Variants of a minibinder against an F5/8 type C domain-containing protein

The target was an F5/8 type C domain-containing protein, or possibly one domain of it: MLPENLTAVVARNEIWTGESATEPYEAGWAKEAVVFVRALKEPKGALPKARIEISADGMHWAPEGSEFALPGAKDAVVFQRVAHFGNFLRVAASLPTGAEIVVLVTLHLKA

The starting design was an 88-residue minibinder: HLRRLSDLSREEIERAVEEAREKARKVVGIDDILIDFRVTIPNIEYEPEDVIKFRAYARSELEKLRLPVRYRIFAKGDRVTIYIVKIQ

Here is the predicted structure of the unmutated complex.
Amino acid sequence: MLPENLTAVVARNEIWTGESATEPYEAGWAKEAVVFVRALKEPKGALPKARIEISADGMHWAPEGSEFALPGAKDAVVFQRVAHFGNFLRVAASLPTGAEIVVLVTLHLKA
Amino acid sequence: HLRRLSDLSREEIERAVEEAREKARKVVGIDDILIDFRVTIPNIEYEPEDVIKFRAYARSELEKLRLPVRYRIFAKGDRVTIYIVKIQ
Repeated sequence: MLPENLTAVVARNEIWTGESATEPYEAGWAKEAVVFVRALKEPKGALPKARIEISADGMHWAPEGSEFALPGAKDAVVFQRVAHFGNFLRVAASLPTGAEIVVLVTLHLKA
Repeated sequence: HLRRLSDLSREEIERAVEEAREKARKVVGIDDILIDFRVTIPNIEYEPEDVIKFRAYARSELEKLRLPVRYRIFAKGDRVTIYIVKIQ
């Protein structure tokens, strides 16, 4: 049996302002993931770092500990590796007033 | 104005699950695997426990079909979604 791997879009052309997060992804089958974030338009304002969050039930979230810069220019792509995340996984950011980024967020997951 | 997930009637819940069954059968028959199917209950508010219960029920019913698909069932914003993904 070949190990499963999957690319999933968890935010498609989504406007992030204020408290923002991707769709919860039920990733309990996967050992590791690479998160990709692409800015689809020129971002506005002061961008915070994104953070990886994990959850046992998809409703109560805890920080995984990883933080990474959001992409700073149209079409720029950033990534973050994460492993040992248990069940639910999401990418979140708290954008200050005046900040905006339009994102494509993709997970590449491997068993 | 939002309805509570816990206040949906049995018929409303079964309609959402049946729509998901129909979409799961369709996705298996499509050669283009890049099309995602989802069933959304819009304008809904929820407590975590209600989402967890809904997910368990819906997954149990949908997995009885034994189709080569995965079901993602989650709440975000004012929506609860059953997302159907073809296994590659």

The site on the target centred on a loop running through Glu23, Pro24, Tyr25 and Glu26. The binder's first two strands met this loop, with the second also reaching the target's Glu4 and Glu14. The binder's second helix lay against another target loop carrying Asp57, Met59 and His60. All structures and outcomes described here are predictions from a structural model, plausible but never checked by experiment. Each trial was made from, and compared with, the best design so far, called the parent.

Trial 1 put glutamate in place of Pro48, in the binder's second helix, and scored far below the parent. The proline had rested against the target's Met59 and His60, and the variant could not be placed reliably on the target. A charged side chain probably suited the nonpolar methionine poorly.

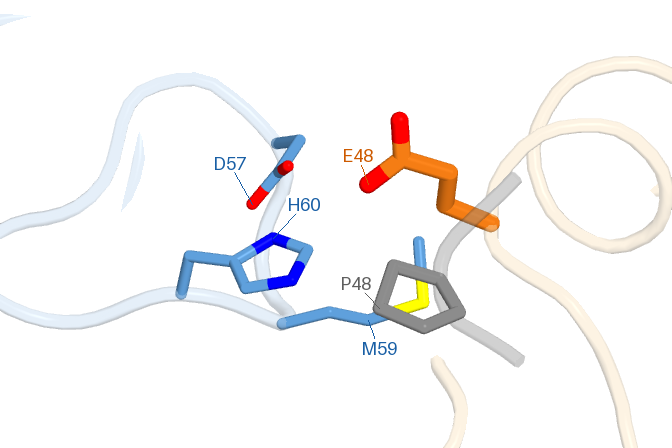
Glutamate (orange) in place of Pro48 (gray), with the target's Asp57, Met59 and His60 in blue. Each close-up shows one of several predicted models, with close polar atoms joined by dashes; only those that persist from model to model count as bonds in the text.

Trial 2 had lysine in place of Arg70, in the binder's second strand, and the predicted effect was negative. Lysine kept the salt bridge to the target's Glu4 and also touched Leu6. Elsewhere, binder Arg38 and Arg72 gained hydrogen bonds to the target backbone, while Arg72 lost its salt bridge to Glu23. These mixed changes offered no clear explanation.

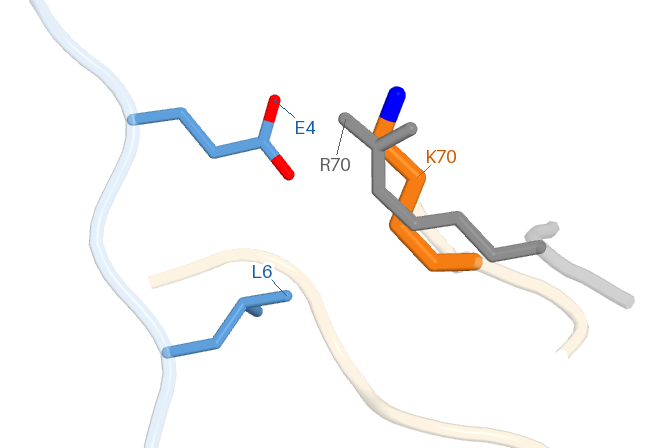
Lysine in place of Arg70, with the target's Glu4 and Leu6.

Trial 3 combined tyrosine in place of Arg38 with phenylalanine in place of Arg72, and underperformed in silico. Both strand arginines had formed salt bridges with the target's Glu23, and Arg72 had also hydrogen-bonded to the Pro24 backbone and leaned on Tyr25. The variant's binding mode was uncertain. Aromatic rings may have been a poor match for this acidic loop, though neither mutation was isolated.

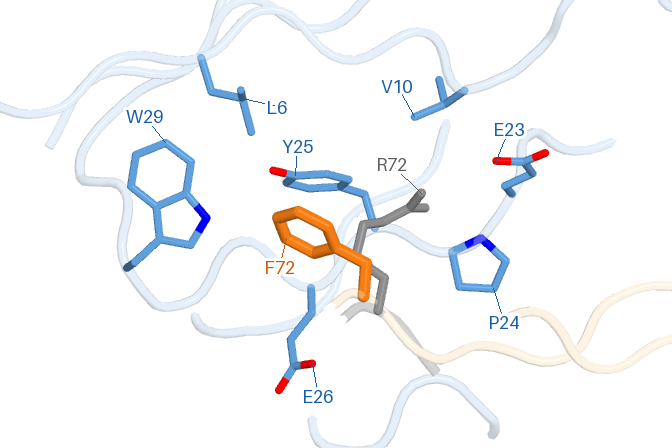
Phenylalanine in place of Arg72, with target residues including Glu23, Pro24 and Tyr25.

With asparagine in place of Arg55, trial 4 gave a far poorer predicted binder. From the second helix, arginine had hydrogen-bonded to the backbone of the target's Asp57 and lain against Phe88. No dependable complex emerged, perhaps because asparagine was too short to do both.

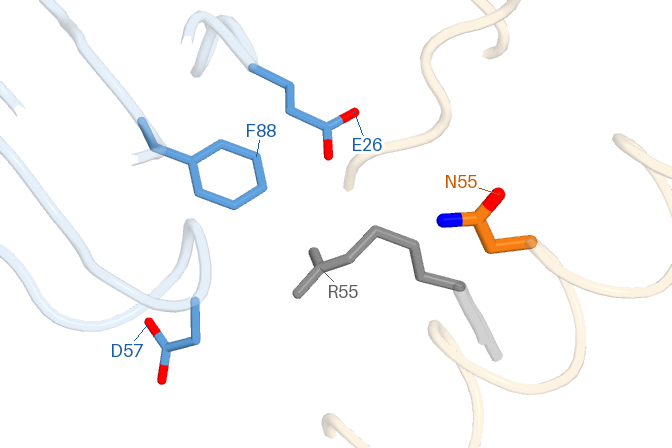
Asparagine in place of Arg55, with the target's Glu26, Asp57 and Phe88.

Trial 5 carried leucine in place of Arg3 and lysine in place of Arg55, and the predicted effect was strongly negative. The model could not settle on a bound position. Binder Arg3, in a loop, had made no lasting contact, so position 55 was the likelier cause, though not a proven one. Lysine retained the charge but lacked arginine's flat guanidinium group, which can both donate hydrogen bonds and lie against a ring.

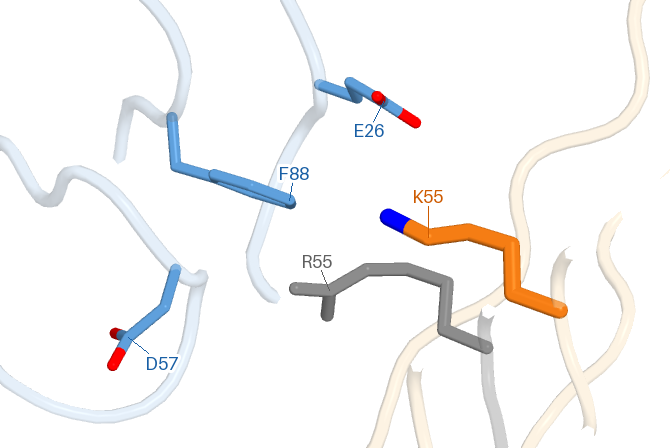
Lysine in place of Arg55, with the target's Glu26, Asp57 and Phe88.

Proline in place of Arg55, in trial 6, was expected to make a much weaker binder. The fit to the target was again unresolved. Like the other replacements, proline presumably could not reproduce arginine's contacts with the target's Asp57 and Phe88, and it may also have distorted the helix.

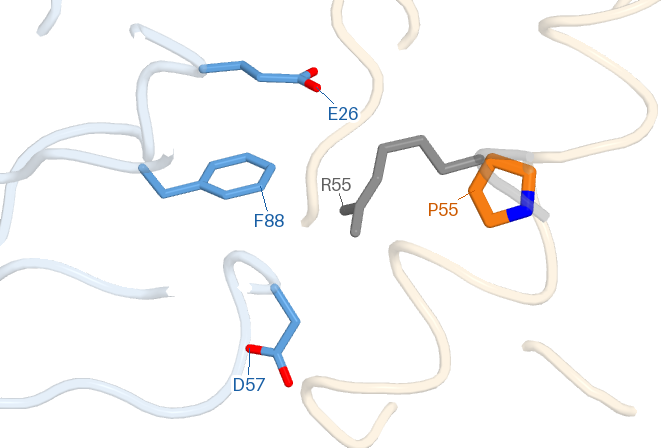
Proline in place of Arg55, laid onto the parent's pose, with the target's Glu26, Asp57 and Phe88.

Trial 7 put glutamine in place of Tyr83, in the binder's third strand, and scored far above the parent. Tyrosine had made no consistent contact, and glutamine only grazed the target's Glu23, so the contacts did not explain the gain. A slimmer, more flexible side chain may have let the sheet sit more comfortably. This variant became the parent.

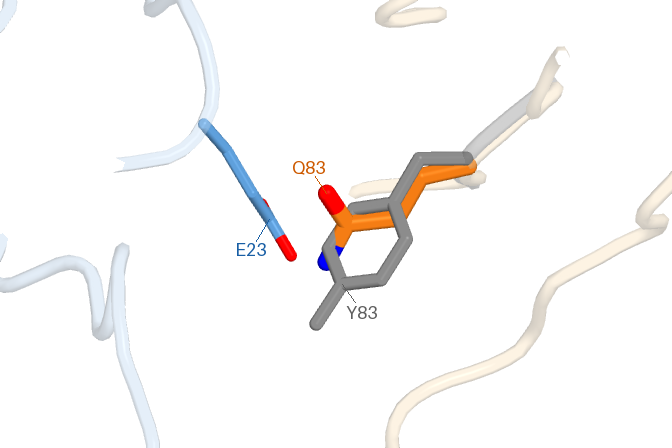
Glutamine in place of Tyr83, with the target's Glu23.

Trial 8 paired leucine in place of Pro48 with threonine in place of Lys76, and underperformed badly in silico. Leucine stayed against the target's Met59 but exchanged His60 for Asp57. In the second strand, lysine had formed a salt bridge with the target's Glu14, hydrogen-bonded to the Ala21 backbone and lain along Thr22 and Glu23, whereas threonine reached only Pro24. New contacts elsewhere with the target's Leu6, Ala8 and Arg12 evidently did not compensate. Either mutation could have contributed.

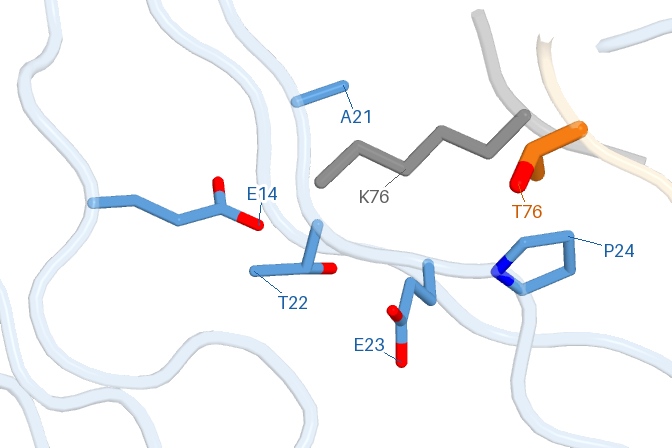
Threonine in place of Lys76, with the target's Glu14 and Ala21 through Pro24.

Trial 9, with alanine in place of Ile35, scored about level with the parent. Neither side chain engaged the target consistently from this binder loop, and the parent was kept.

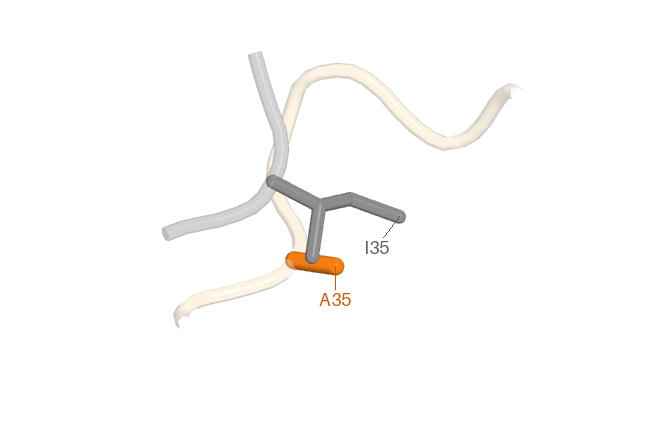
Alanine in place of Ile35, with no target residue near enough to be drawn.

Arginine in place of Lys76 made trial 10 a poorer predicted binder. It preserved lysine's contacts with the target's Glu14, Ala21, Thr22 and Glu23, which left the decline unexplained.

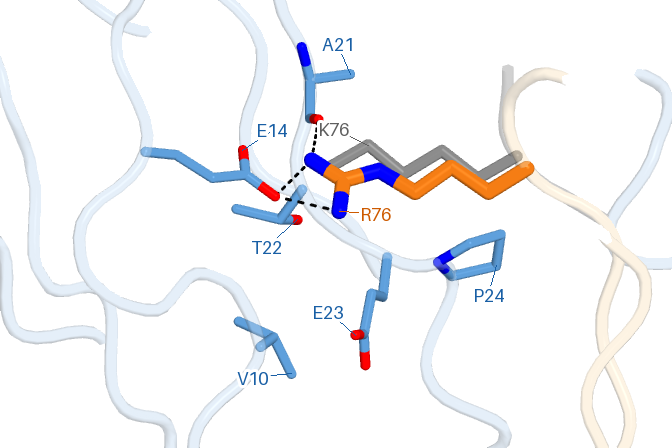
Arginine in place of Lys76, with target residues including Glu14, Ala21 and Glu23.

Trial 11 put leucine in place of both Arg70 and Ala75, in the second strand, and was expected to be a far weaker binder. In the parent, Arg70 paired with the target's Glu4 and rested on Trp29, while Ala75 just brushed Pro24 and Met59. The variant had no well-defined docking position. Lost charge, added bulk or both could have been responsible.

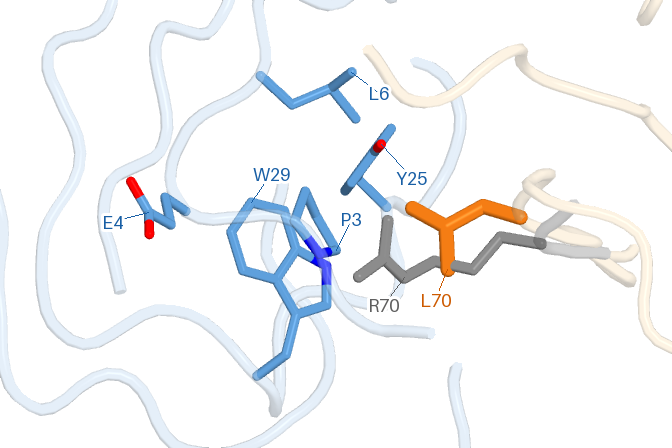
Leucine in place of Arg70, with target residues including Glu4, Leu6 and Trp29.

For leucine in place of Phe74, in trial 12, the predicted effect was large and negative. The ring had extended from the second strand to cover the target's Glu23 and Pro24, and without it the model found no convincing complex. Aromatic faces pack well against proline, and branched leucine probably could not supply that surface.

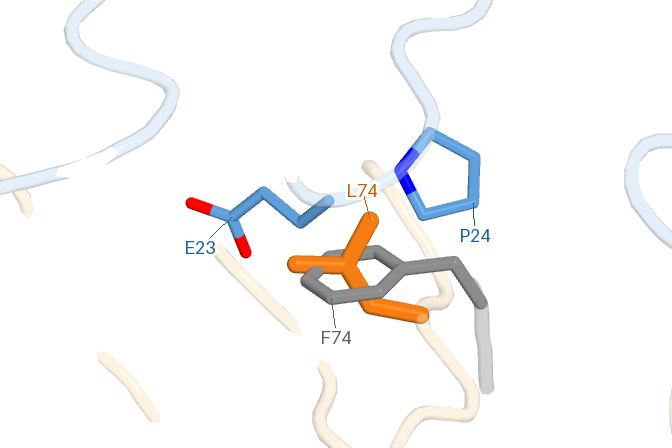
Leucine in place of Phe74, with the target's Glu23 and Pro24.

Trial 13 had lysine in place of Arg72 and scored below the parent. Lysine remained against the target's Tyr25, but lost the Glu23 salt bridge and hydrogen-bonded to the backbone of Glu26 instead of Pro24. That exchange may have given a looser hold on the loop.

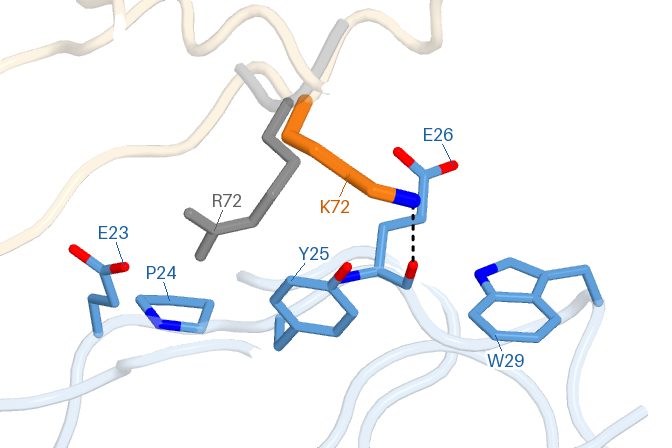
Lysine in place of Arg72, with the target's Glu23 through Glu26 and Trp29.

Trial 14 combined alanine in place of Ile35 with asparagine in place of Arg72, and greatly outperformed the parent in silico. Asparagine also gave up the salt bridge to the target's Glu23, but it stayed against Tyr25 and hydrogen-bonded to the backbones of both Pro24 and Glu26. Its amide, able to donate and accept hydrogen bonds, seemed to suit this backbone better than a positive charge did.

Ala35 only skimmed the target's Arg12, but its neighbour Asp36 gained a salt bridge to that residue, and binder Leu34 bonded to Arg12 through its backbone and packed against Val9. Binder Tyr46, Ile52 and Lys76 lost contact with the target's Met59, Asp57 and Thr22, respectively. Since Ala35 alone had been neutral, the gain appeared to need Asn72, although the two may have cooperated. Both were carried forward in the new parent.

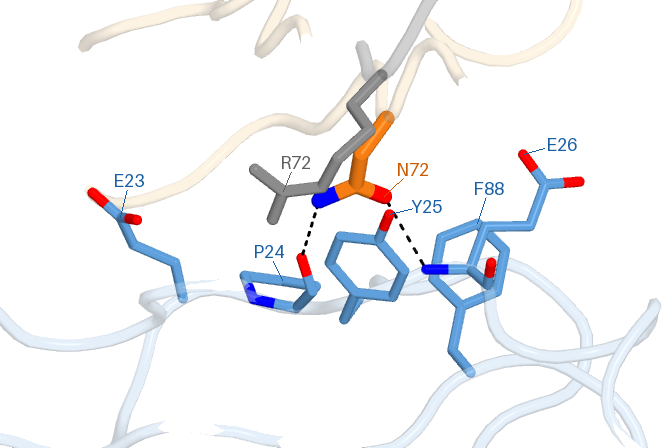
Asparagine in place of Arg72, with the target's Glu23 through Glu26 and Phe88.

Tryptophan in place of Arg38, in trial 15, was expected to give a weaker binder. From the first strand, arginine had hydrogen-bonded to the backbone of the target's Val9 and formed a salt bridge with Glu23. Tryptophan merely lay against Glu23, and binder Lys76 lost its salt bridge to Glu14. These polar losses probably outweighed the return of binder Tyr46 to the target's Met59.

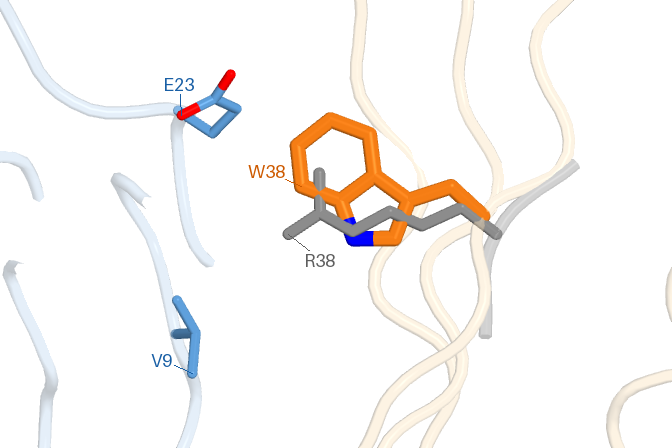
Tryptophan in place of Arg38, with the target's Val9 and Glu23.

Trial 16 carried valine in place of Asn72 and tyrosine in place of Phe74, and scored below the parent. Valine touched the target's Tyr25 and Glu26 but could not make asparagine's hydrogen bonds. Tyrosine preserved the ring's packing and added a hydrogen bond to the target's Glu23, whose salt bridge shifted from binder Arg38 to Lys76. The lost backbone bonds were a plausible cause, but the mutations were not tested separately.

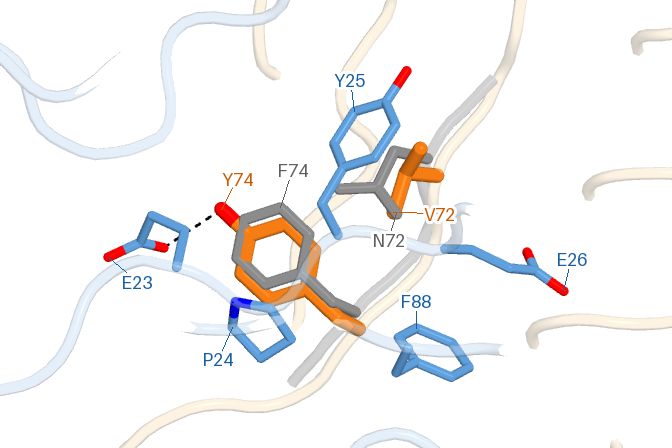
Valine in place of Asn72 and tyrosine in place of Phe74, with the target's Glu23 through Glu26 and Phe88.

The best design came from trial 14 and carried Ala35, Asn72 and Gln83. It was a far better predicted binder than the start, with a confidently modelled interface: HLRRLSDLSREEIERAVEEAREKARKVVGIDDILADFRVTIPNIEYEPEDVIKFRAYARSELEKLRLPVRYNIFAKGDRVTIQIVKIQ

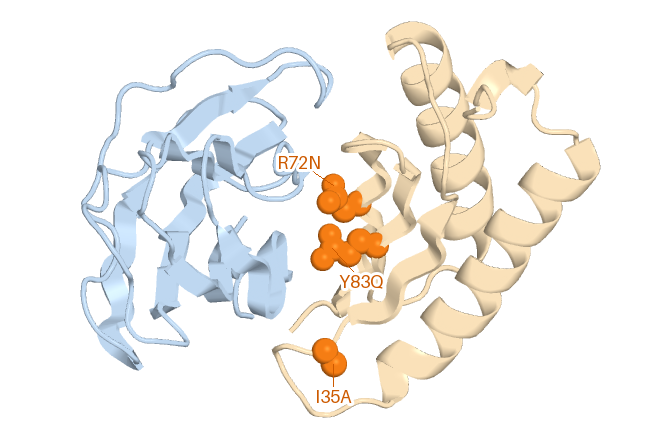
The final complex, with the target in pale blue, the binder in pale orange and the side chains changed from the start as orange spheres.

Overall, the predictions favored a binder that met this target's charges and hydrogen-bonded to its exposed backbone. Binder Arg38, Arg59, Arg70 and Lys76 paired with the target's Glu23, Glu26, Glu4 and Glu14, respectively, and binder Asp36 with Arg12. At the target's central loop, the preference was for a short amide at binder position 72 and an aromatic ring at 74. The helix fared best with Pro48 beside Val51 on the target's Met59, and with Arg55 spanning Asp57 and Phe88. Glutamine was favored over tyrosine at 83 and, in the final complex, bonded to the backbone of the target's Val9, while binder Val85, Ile87 and Gln88 lay along the target's N-terminal stretch.

The predictions argued against replacing binder Arg55, or introducing glutamate at 48, tryptophan at 38 or leucine at 74. They also disfavored treating arginine and lysine as interchangeable: every variant with such a swap, at 55, 70, 72 or 76, scored below its parent, suggesting that reach and hydrogen-bond geometry mattered as well as charge.